# Shaping a minibinder for a MarR family regulator

The target is a MarR family winged helix-turn-helix transcriptional regulator from Acidimicrobiaceae, or possibly one domain of it.

Target sequence: MTTSLSTGRRQADAVRAWRAIRRLAHDPDTLAELRRRGEAKGVTPSVAKALIHLAGEPPEAMRSLAEALRCDSSYVTAVVDHLEQQGLAERRPHPTDRRVKVVVLTEAGRRKAAEITAIVDQPPPAFGQLSAEELHQLVGLLEKLLGDPIGEP

Starting binder, 67 residues: MSDEEQSFLNRFYIAWYPEAFKAYLKNGFDPKKIKKKLSKTMSPLEKEGFLHMLRNLPEEELELYLQ

Folding the sequences together gives this model.
């Protein structure tokens, strides 16, 4: 009887934690805040996707970029054209095979990618309700659930 | 691109186009129905990017949005 009640409490708290995680993951207010931050920086999702990818990779050919973004070549051409028009990227000859064009970020493009990363890493305001000690403990619990360390910001 | 970065970018699209995502949840991947929710405010660039995101959305991520 006592073991059954103790097991029931543990299961109830596991259900509550799972509900909280799901609610945090797709909370409408959190998503609206993310959109507001992106709009304030003049960033749309397709632009963000391309900039983050290009910032994390060495220069690559248009075909490789299409495969990495899981998009067709006409879409990738439109994305790169848009980035060039905004001064965020350029097509350049490949360093060792001048017949091949590669896409590289400009300095402005690298700065924009960094701004997007900062938006990504900004926690929802509700995290301000936790102390530094509580945040540290939360990270430990979440790493335990994941079975893997969470990278430092 | 890592799985975590991909998952975040999926959420970024969903944050921008919530009505089109609701149409996807309700009707499945039906480009005509999804595009009708996009065409009023969305550039062709963003429209195609959203459709590419939906084609590649992992089932386990989709489950986070099903109520």
């Amino acid at each position: 009887m006592t073991t059954s009640l103790s097991t029931g409490r543990r299961q109830a708290d596991a259900v509550r934690a799972w509900r909280a995680i799901r609610r945090l993951a797709h909370d409408p207010d959190t998503l609206a805040e993310l959109r507001r931050r992106g709009e304030a920086k003049g960033v749309t999702p397709s632009v963000a996707k391309a900039l983050i990818h290009l910032a994390g990779e060495p220069p690559e050919a248009m075909r490789s970029l299409a495969e990495a973004l899981r998009c067709d070549s006409s879409y990738v051409t439109a994305v790169v054209d848009h980035l060039e028009q905004q001064g965020l990227a350029e097509r350049r000859p490949h360093p060792t095979d001048r017949r091949v064009k590669v896409v590289v970020l400009t300095e402005a493009g690298r700065r924009k990618a960094a701004e997007i990363t900062a938006i990504v890493d900004q926690p929802p305001p509700a995290f301000g309700q936790l102390s530094a000690e509580e945040l540290h403990q939360l990270v430990g619990l979440l790493e335990k659930l994941l079975g893997d360390p969470i990278g430092e910001p | 691109m890592s799985d975590e970065e991909q998952s975040f970018l999926n959420r970024f699209y969903i944050a921008w186009y919530p009505e089109a995502f609701k149409a996807y949840l309700k009707n499945g991947f039906d480009p005509k129905k999804i595009k009708k929710k996009l065409s009023k405010t969305m550039s062709p660039l963003e429209k195609e990017g959203f459709l590419h995101m939906l084609r590649n959305l992992p089932e386990e991520e989709l489950e986070l949005y099903l109520q």

The target's site is mostly helical, with loop residues at Val43 to Thr44 and Arg70 to Asp72. None of these binders has been made or tested, so every structure and outcome is a prediction. Each step alters the current lead, initially the starting binder.

## Glu5 to Asp, Tyr13 to Arg, Pro18 to Thr

Binder Tyr13 rests on target Pro45 and hydrogen-bonds to Ser46, while Glu5 and Pro18 graze target Ile52 and Arg35, respectively. What happens when all three change?

Predicted binding is far weaker, and the binder cannot be placed reliably. Losing the tyrosine ring may matter, but the swaps cannot be separated.

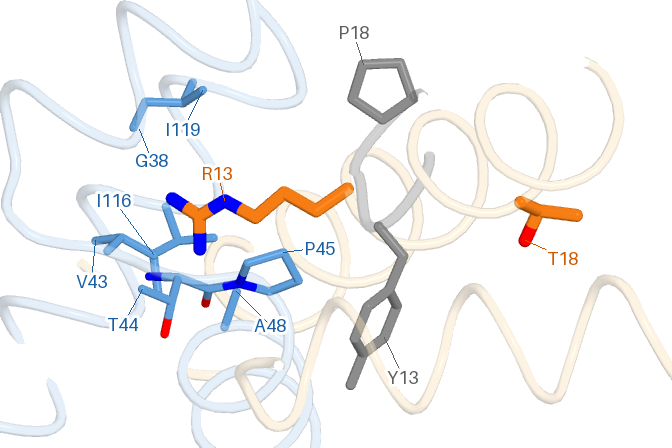
Tyr13 to Arg and Pro18 to Thr, overlaid on the earlier pose near target Val43, Thr44 and Pro45, with old side chains gray, new ones orange and target residues blue. In every panel, a dashed line is a polar contact in that particular model; the discussion ignores those that don't recur across predictions.

## Phe12 to Arg, Glu46 to Ile, Leu66 to Phe

Binder Phe12 nestles among target Leu34, Val43, Pro45 and Ala48. Glu46 hydrogen-bonds to target Thr44 and Ser46, and Leu66 has no lasting contact. How does this trio fare?

It is predicted to be very harmful, leaving no dependable pose. Charge in a greasy hollow and lost hydrogen bonds are both plausible causes.

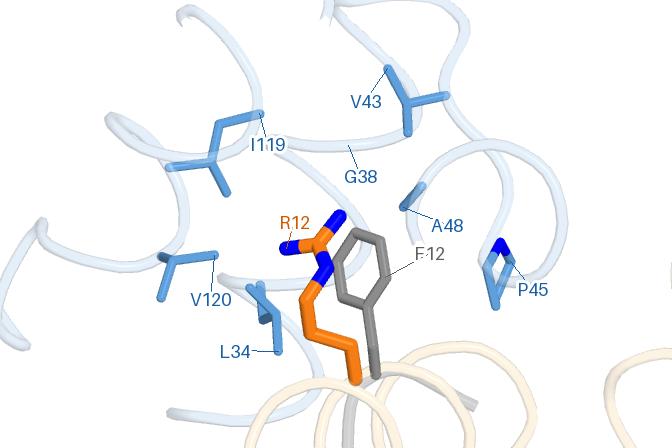
Phe12 to Arg, overlaid on the earlier pose near target Leu34, Val43, Pro45 and Ala48.

## Gln6 to Met, Leu9 to Phe, Glu46 to Arg

Binder Gln6 brushes target Lys49, Leu9 lies against target Ala48 and Lys49, and Glu46 bonds to target Thr44 and Ser46. What do these larger or greasier replacements do?

Predicted binding becomes much weaker, with no trustworthy placement. Changing Glu46 is again a suspect.

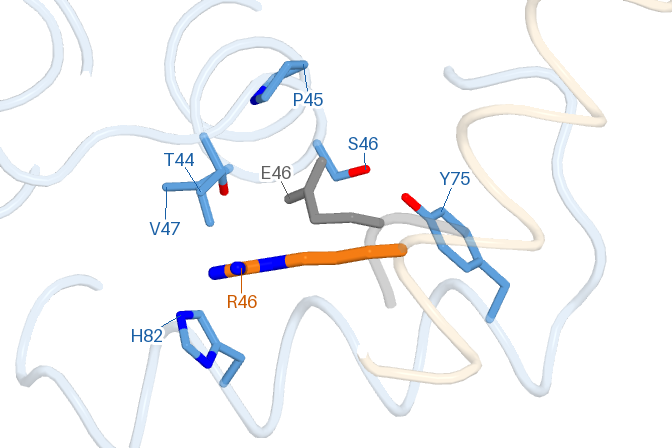
Glu46 to Arg, overlaid on the earlier pose beside target Thr44 and Ser46.

## Glu46 to Lys

Binder Glu46 bonds to the target's Thr44 and Ser46, including the serine backbone. What does reversing its charge do alone?

This swap is predicted to be very harmful, and the pose becomes uncertain. Glutamate probably accepts hydrogen bonds where a target helix begins, which lysine, arginine and isoleucine side chains cannot do.

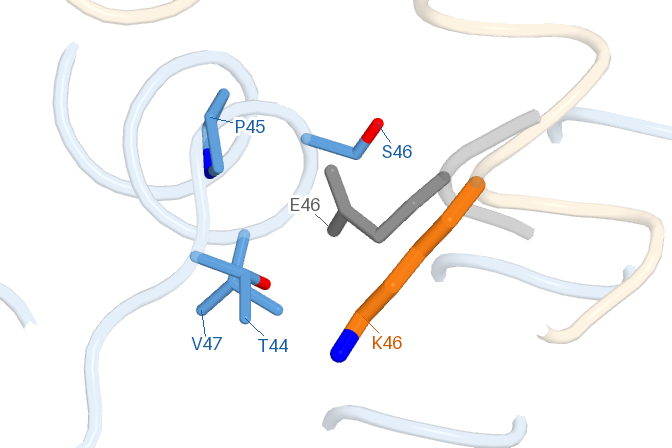
Glu46 to Lys, overlaid on the earlier pose beside target Thr44 and Ser46.

## Tyr65 to Glu

Binder Tyr65 leans on target His26. How does an acid compare?

Predicted binding is weaker. Glu65 only skims the histidine, suggesting that the ring supplies useful surface. New contacts elsewhere, including a salt bridge from binder Asp3 to target Arg70, do not compensate.

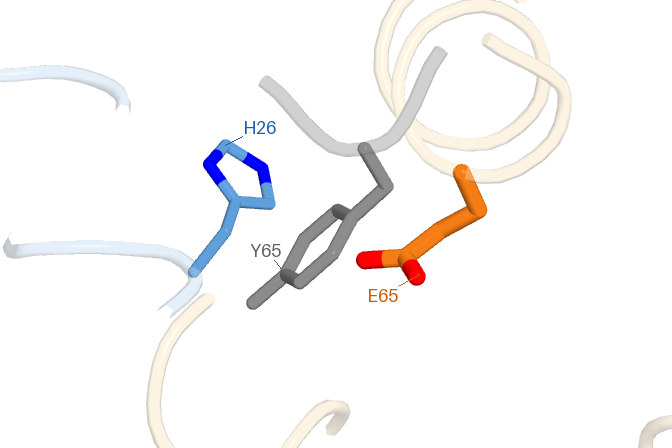
Tyr65 to Glu beside target His26.

## Phe8 to Trp, Arg11 to Lys, Tyr65 to Phe

Binder Phe8 meets target Leu34 and Val120, Arg11 bonds to the backbone of target Ala25, and Tyr65 touches target His26. What comes of giving each a chemical relative?

Together the swaps are predicted to be very harmful, and no reliable complex emerges. Tryptophan may crowd its neighbors, though the cause is unresolved.

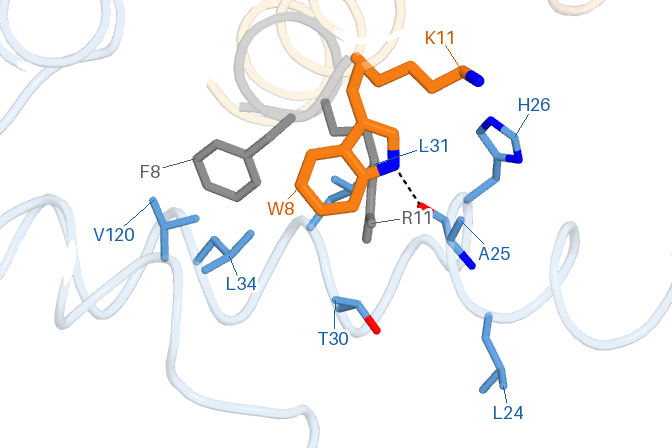
Arg11 to Lys and Phe8 to Trp near target Ala25, Leu34 and Val120.

## Leu9 to Phe, Tyr13 to His, Glu46 to Tyr

Binder Leu9 contacts target Ala48 and Lys49, while Tyr13 and Glu46 both bond to target Ser46. How do three new rings behave?

Predicted binding is far weaker, with the binder's position in doubt. Losing the acid at binder position 46 could be enough to explain it.

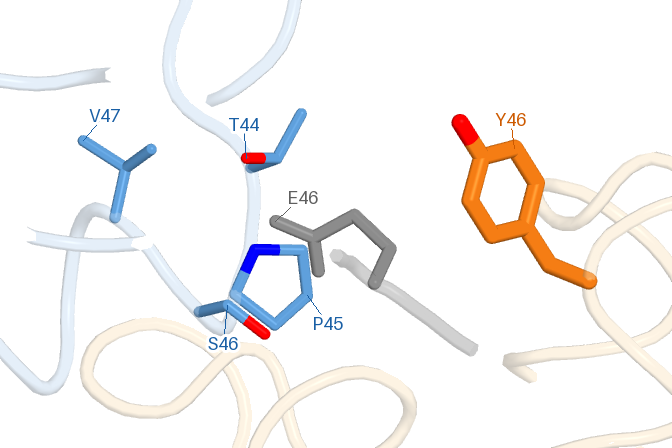
Glu46 to Tyr, overlaid on the earlier pose beside target Thr44 and Ser46.

## Ala15 to Met, Glu48 to Leu, Gly49 to Ala

Binder Ala15 touches target Leu31, Glu48 lies along target Tyr75, and Gly49 skims target Ser46 and Tyr75. What does more hydrophobic surface bring?

The set is predicted to be very harmful and yields no convincing pose. Perhaps the alanine or glycine sits where space is tight.

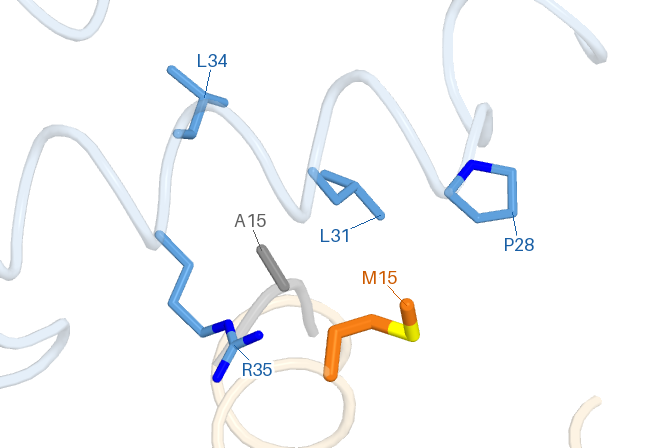
Ala15 to Met near target Leu31, Leu34 and Arg35.

## Gln6 to His

Binder Gln6 makes only glancing contact with target Lys49. What difference does histidine make?

Predicted binding is stronger, and this becomes the current lead. His6 hydrogen-bonds to target Lys49 and the Leu69 backbone, and rests against both residues and Arg70. A polar ring seems to suit this spot by combining bonding with a flat face. Nearby, binder Asp3 pairs with target Arg70 and binder Asn10 bonds to target Lys49.

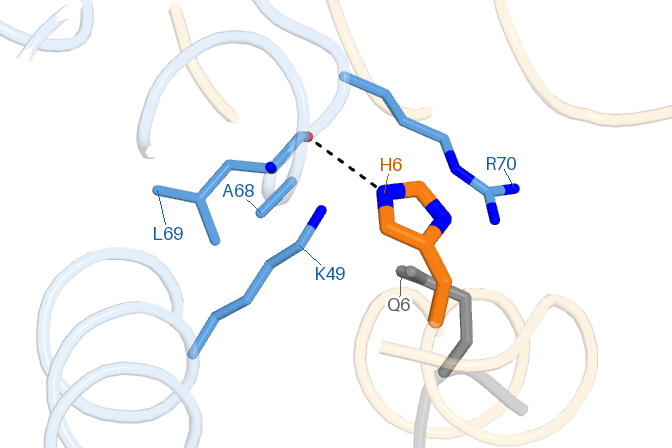
Gln6 to His among target Lys49, Ala68, Leu69 and Arg70.

## Arg11 to Ala, Tyr17 to Trp, Glu48 to Tyr

In the current lead, Arg11 brushes target His26 and Leu31, Tyr17 touches target Pro45, and Glu48 meets target Tyr75. What follows from trimming one and enlarging two?

Predicted binding is much weaker. Trp17 still meets target Pro45, and Tyr48 keeps target Tyr75 while bonding to Asp72. However, binder Leu9 and Phe12 lose target Ile52. These shifts do not readily explain so large a drop.

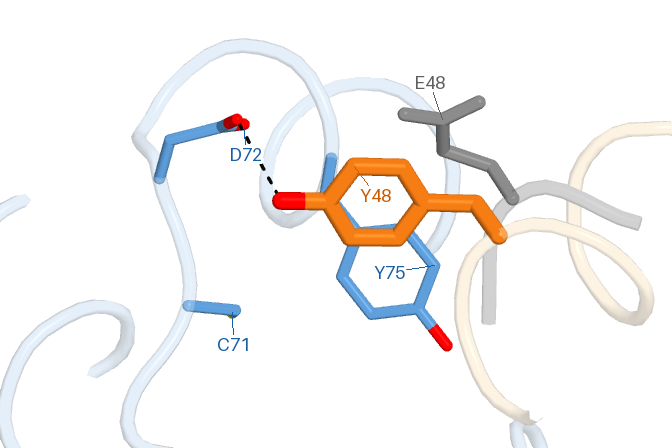
Glu48 to Tyr near target Cys71, Asp72 and Tyr75.

## Leu45 to Val

Binder Leu45 sits among target Ser46, Tyr75, Ala78, Val79 and His82. How does a shorter hydrophobic side chain do?

The swap is predicted to be harmful. Valine keeps only target Ala78 and Val79, so it probably lacks the reach to fill this patch.

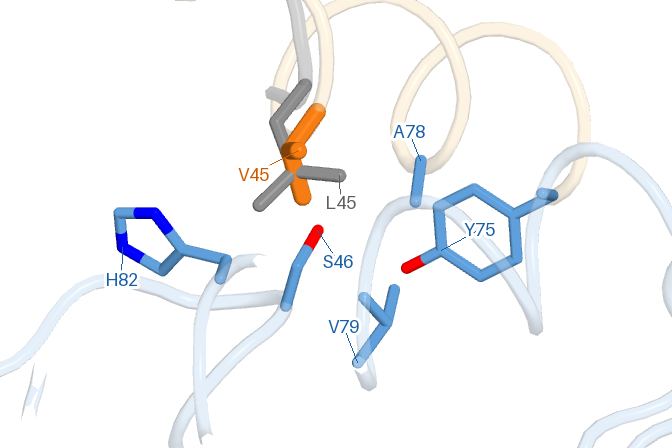
Leu45 to Val near target Tyr75, Ala78, Val79 and His82.

## Leu9 to Phe, Ile34 to Val, Glu48 to Gln

Binder Leu9 now lies against target Lys49 and Ile52, Ile34 has no regular target partner, and Glu48 touches target Tyr75. Where does this combination land?

It is predicted to be helpful, and all three swaps enter the current lead. Phe9 spans target Ala48, Lys49 and Ile52, Gln48 stays on target Tyr75, and Val34 remains off the interface. Binder His6 adds bonds to target Arg70 and the Ala68 backbone.

Broader hydrophobic cover or removal of a charge may contribute, but neither is isolated. The earlier variants with Phe9 also lacked Glu46, which may have masked any benefit.

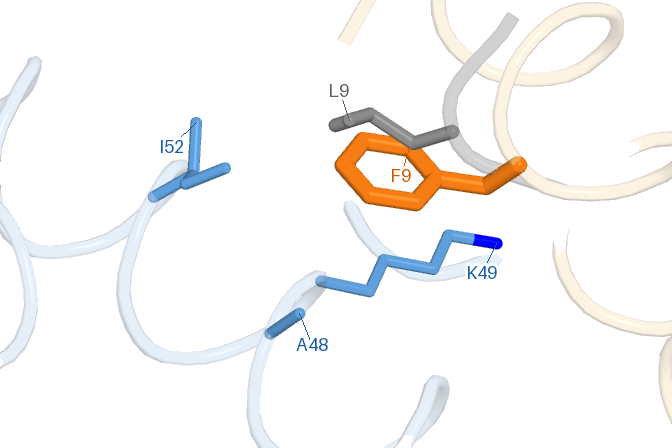
Leu9 to Phe beside target Ala48, Lys49 and Ile52.

## Phe9 to Leu, Tyr13 to Asn, Leu45 to Phe

Binder Phe9 covers target Ala48, Lys49 and Ile52, Tyr13 engages target Pro45 and Ser46, and Leu45 occupies the patch around target Val79. What happens when the rings are redistributed?

Predicted binding is far weaker, without a credible pose. Leu9 is compatible with earlier leads, so suspicion falls more on losing Tyr13 or crowding binder position 45.

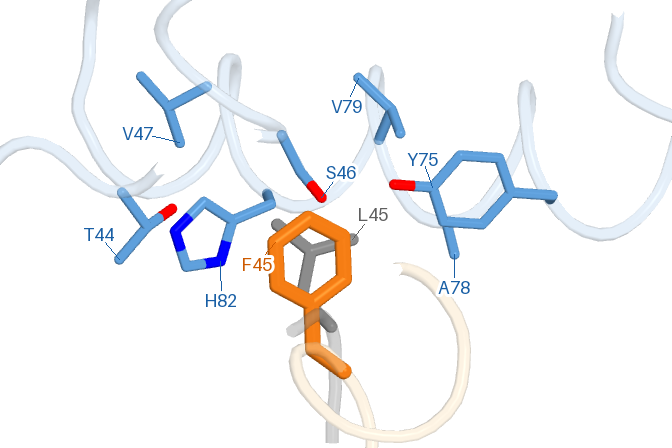
Leu45 to Phe near target Tyr75, Ala78, Val79 and His82.

## Met1 to Phe, Tyr13 to Ile, Glu46 to Arg

Binder Met1 touches target Lys49 and His53, while Tyr13 and Glu46 share target Ser46 as a bonding partner. How does the current lead respond?

The swaps are predicted to be very harmful, leaving the complex ill-defined. Neither Ile13 nor Arg46 is likely to reproduce the original bonds, and Phe1 cannot be judged separately.

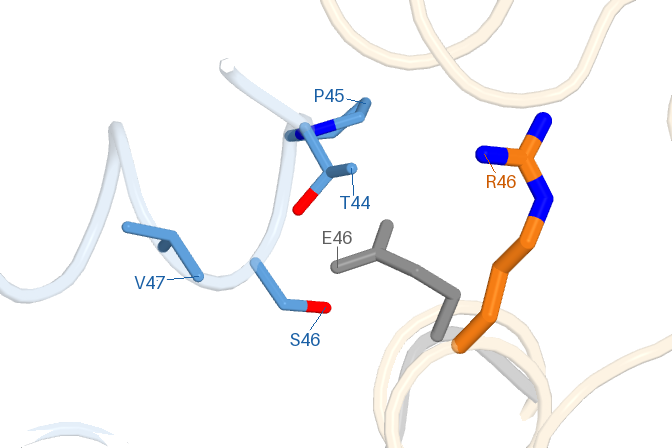
Glu46 to Arg, overlaid on the earlier pose beside target Thr44 and Ser46.

## Leu45 to Gln

Binder Leu45 contacts target Tyr75, Ala78, Val79 and His82. What does a polar side chain of similar size offer?

Weaker predicted binding results. Gln45 bonds to target His82 and, through its own backbone, to target Ser46, but loses the rest of the patch. As with valine, the likely cost is incomplete hydrophobic contact, which new hydrogen bonds do not repay.

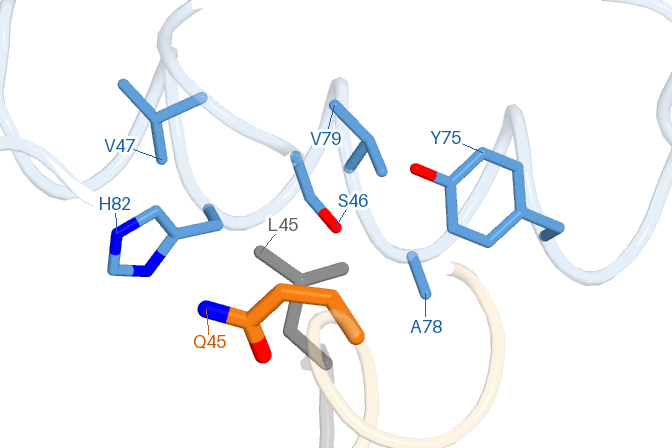
Leu45 to Gln near target Ser46, Tyr75, Val79 and His82.

## Trp16 to Met, Lys40 to Glu, Met42 to Leu

Binder Trp16 spreads over target Leu34, Arg35, Gly38, Glu39 and Val43 through Pro45. Binder Lys40 and Met42 have no persistent target contact. What is the effect of changing them together?

Predicted binding is stronger, and the current lead takes all three swaps. Met16 touches just target Arg35, Gly38 and Pro45, while Glu40 and Leu42 stay clear of the target. Binder Phe8 and Ala15 gain target Leu34, and binder Phe12 gains target Gly38. Slimmer methionine may let the first helix settle better, though the other swaps could act through the binder's fold.

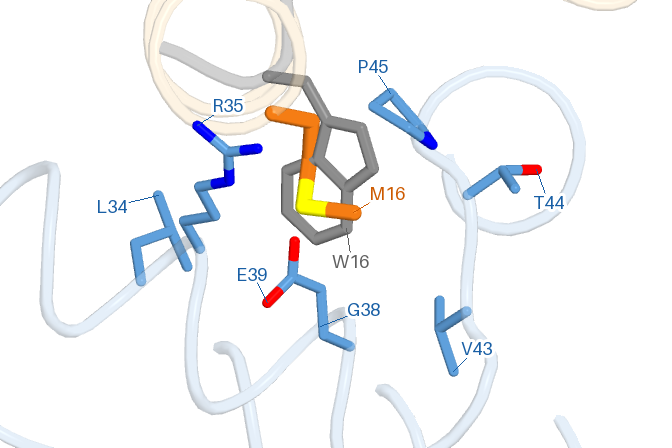
Trp16 to Met near target Arg35, Gly38, Glu39 and Pro45.

## What this target wants

The best design carries His6, Phe9, Met16, Val34, Glu40, Leu42 and Gln48. Its modelled interface is confident, and its predicted binding is far stronger than the starting binder's.

Final binder: MSDEEHSFFNRFYIAMYPEAFKAYLKNGFDPKKVKKKLSETLSPLEKQGFLHMLRNLPEEELELYLQ

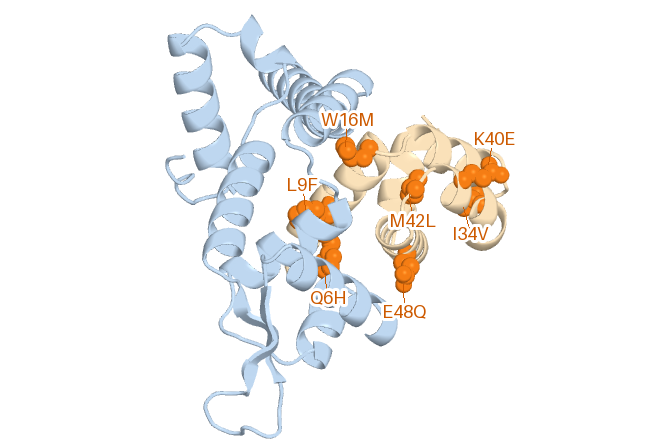
The final complex, with the target pale blue, the binder pale orange and side chains that differ from the start as orange spheres.

The predictions favor a binder whose first and fourth helices carry the interface. Single swaps support Glu46 for bonding to target Thr44 and Ser46, Leu45 for filling the patch around target Val79, His6 for engaging target Lys49 and the Arg70 region, and Tyr65 for covering target His26.

Evidence from grouped swaps is less certain. It favors phenylalanines at binder positions 8, 9 and 12 against the target's hydrophobic surfaces, Tyr13 by target Pro45 and Ser46, and small Ala15 beside flexible Met16.

The predictions argue against positive charge at binder position 46, a shorter or polar side chain at 45, and an acid at 65. They also caution against choosing a side chain merely because it adds a hydrogen bond or touches more of the target.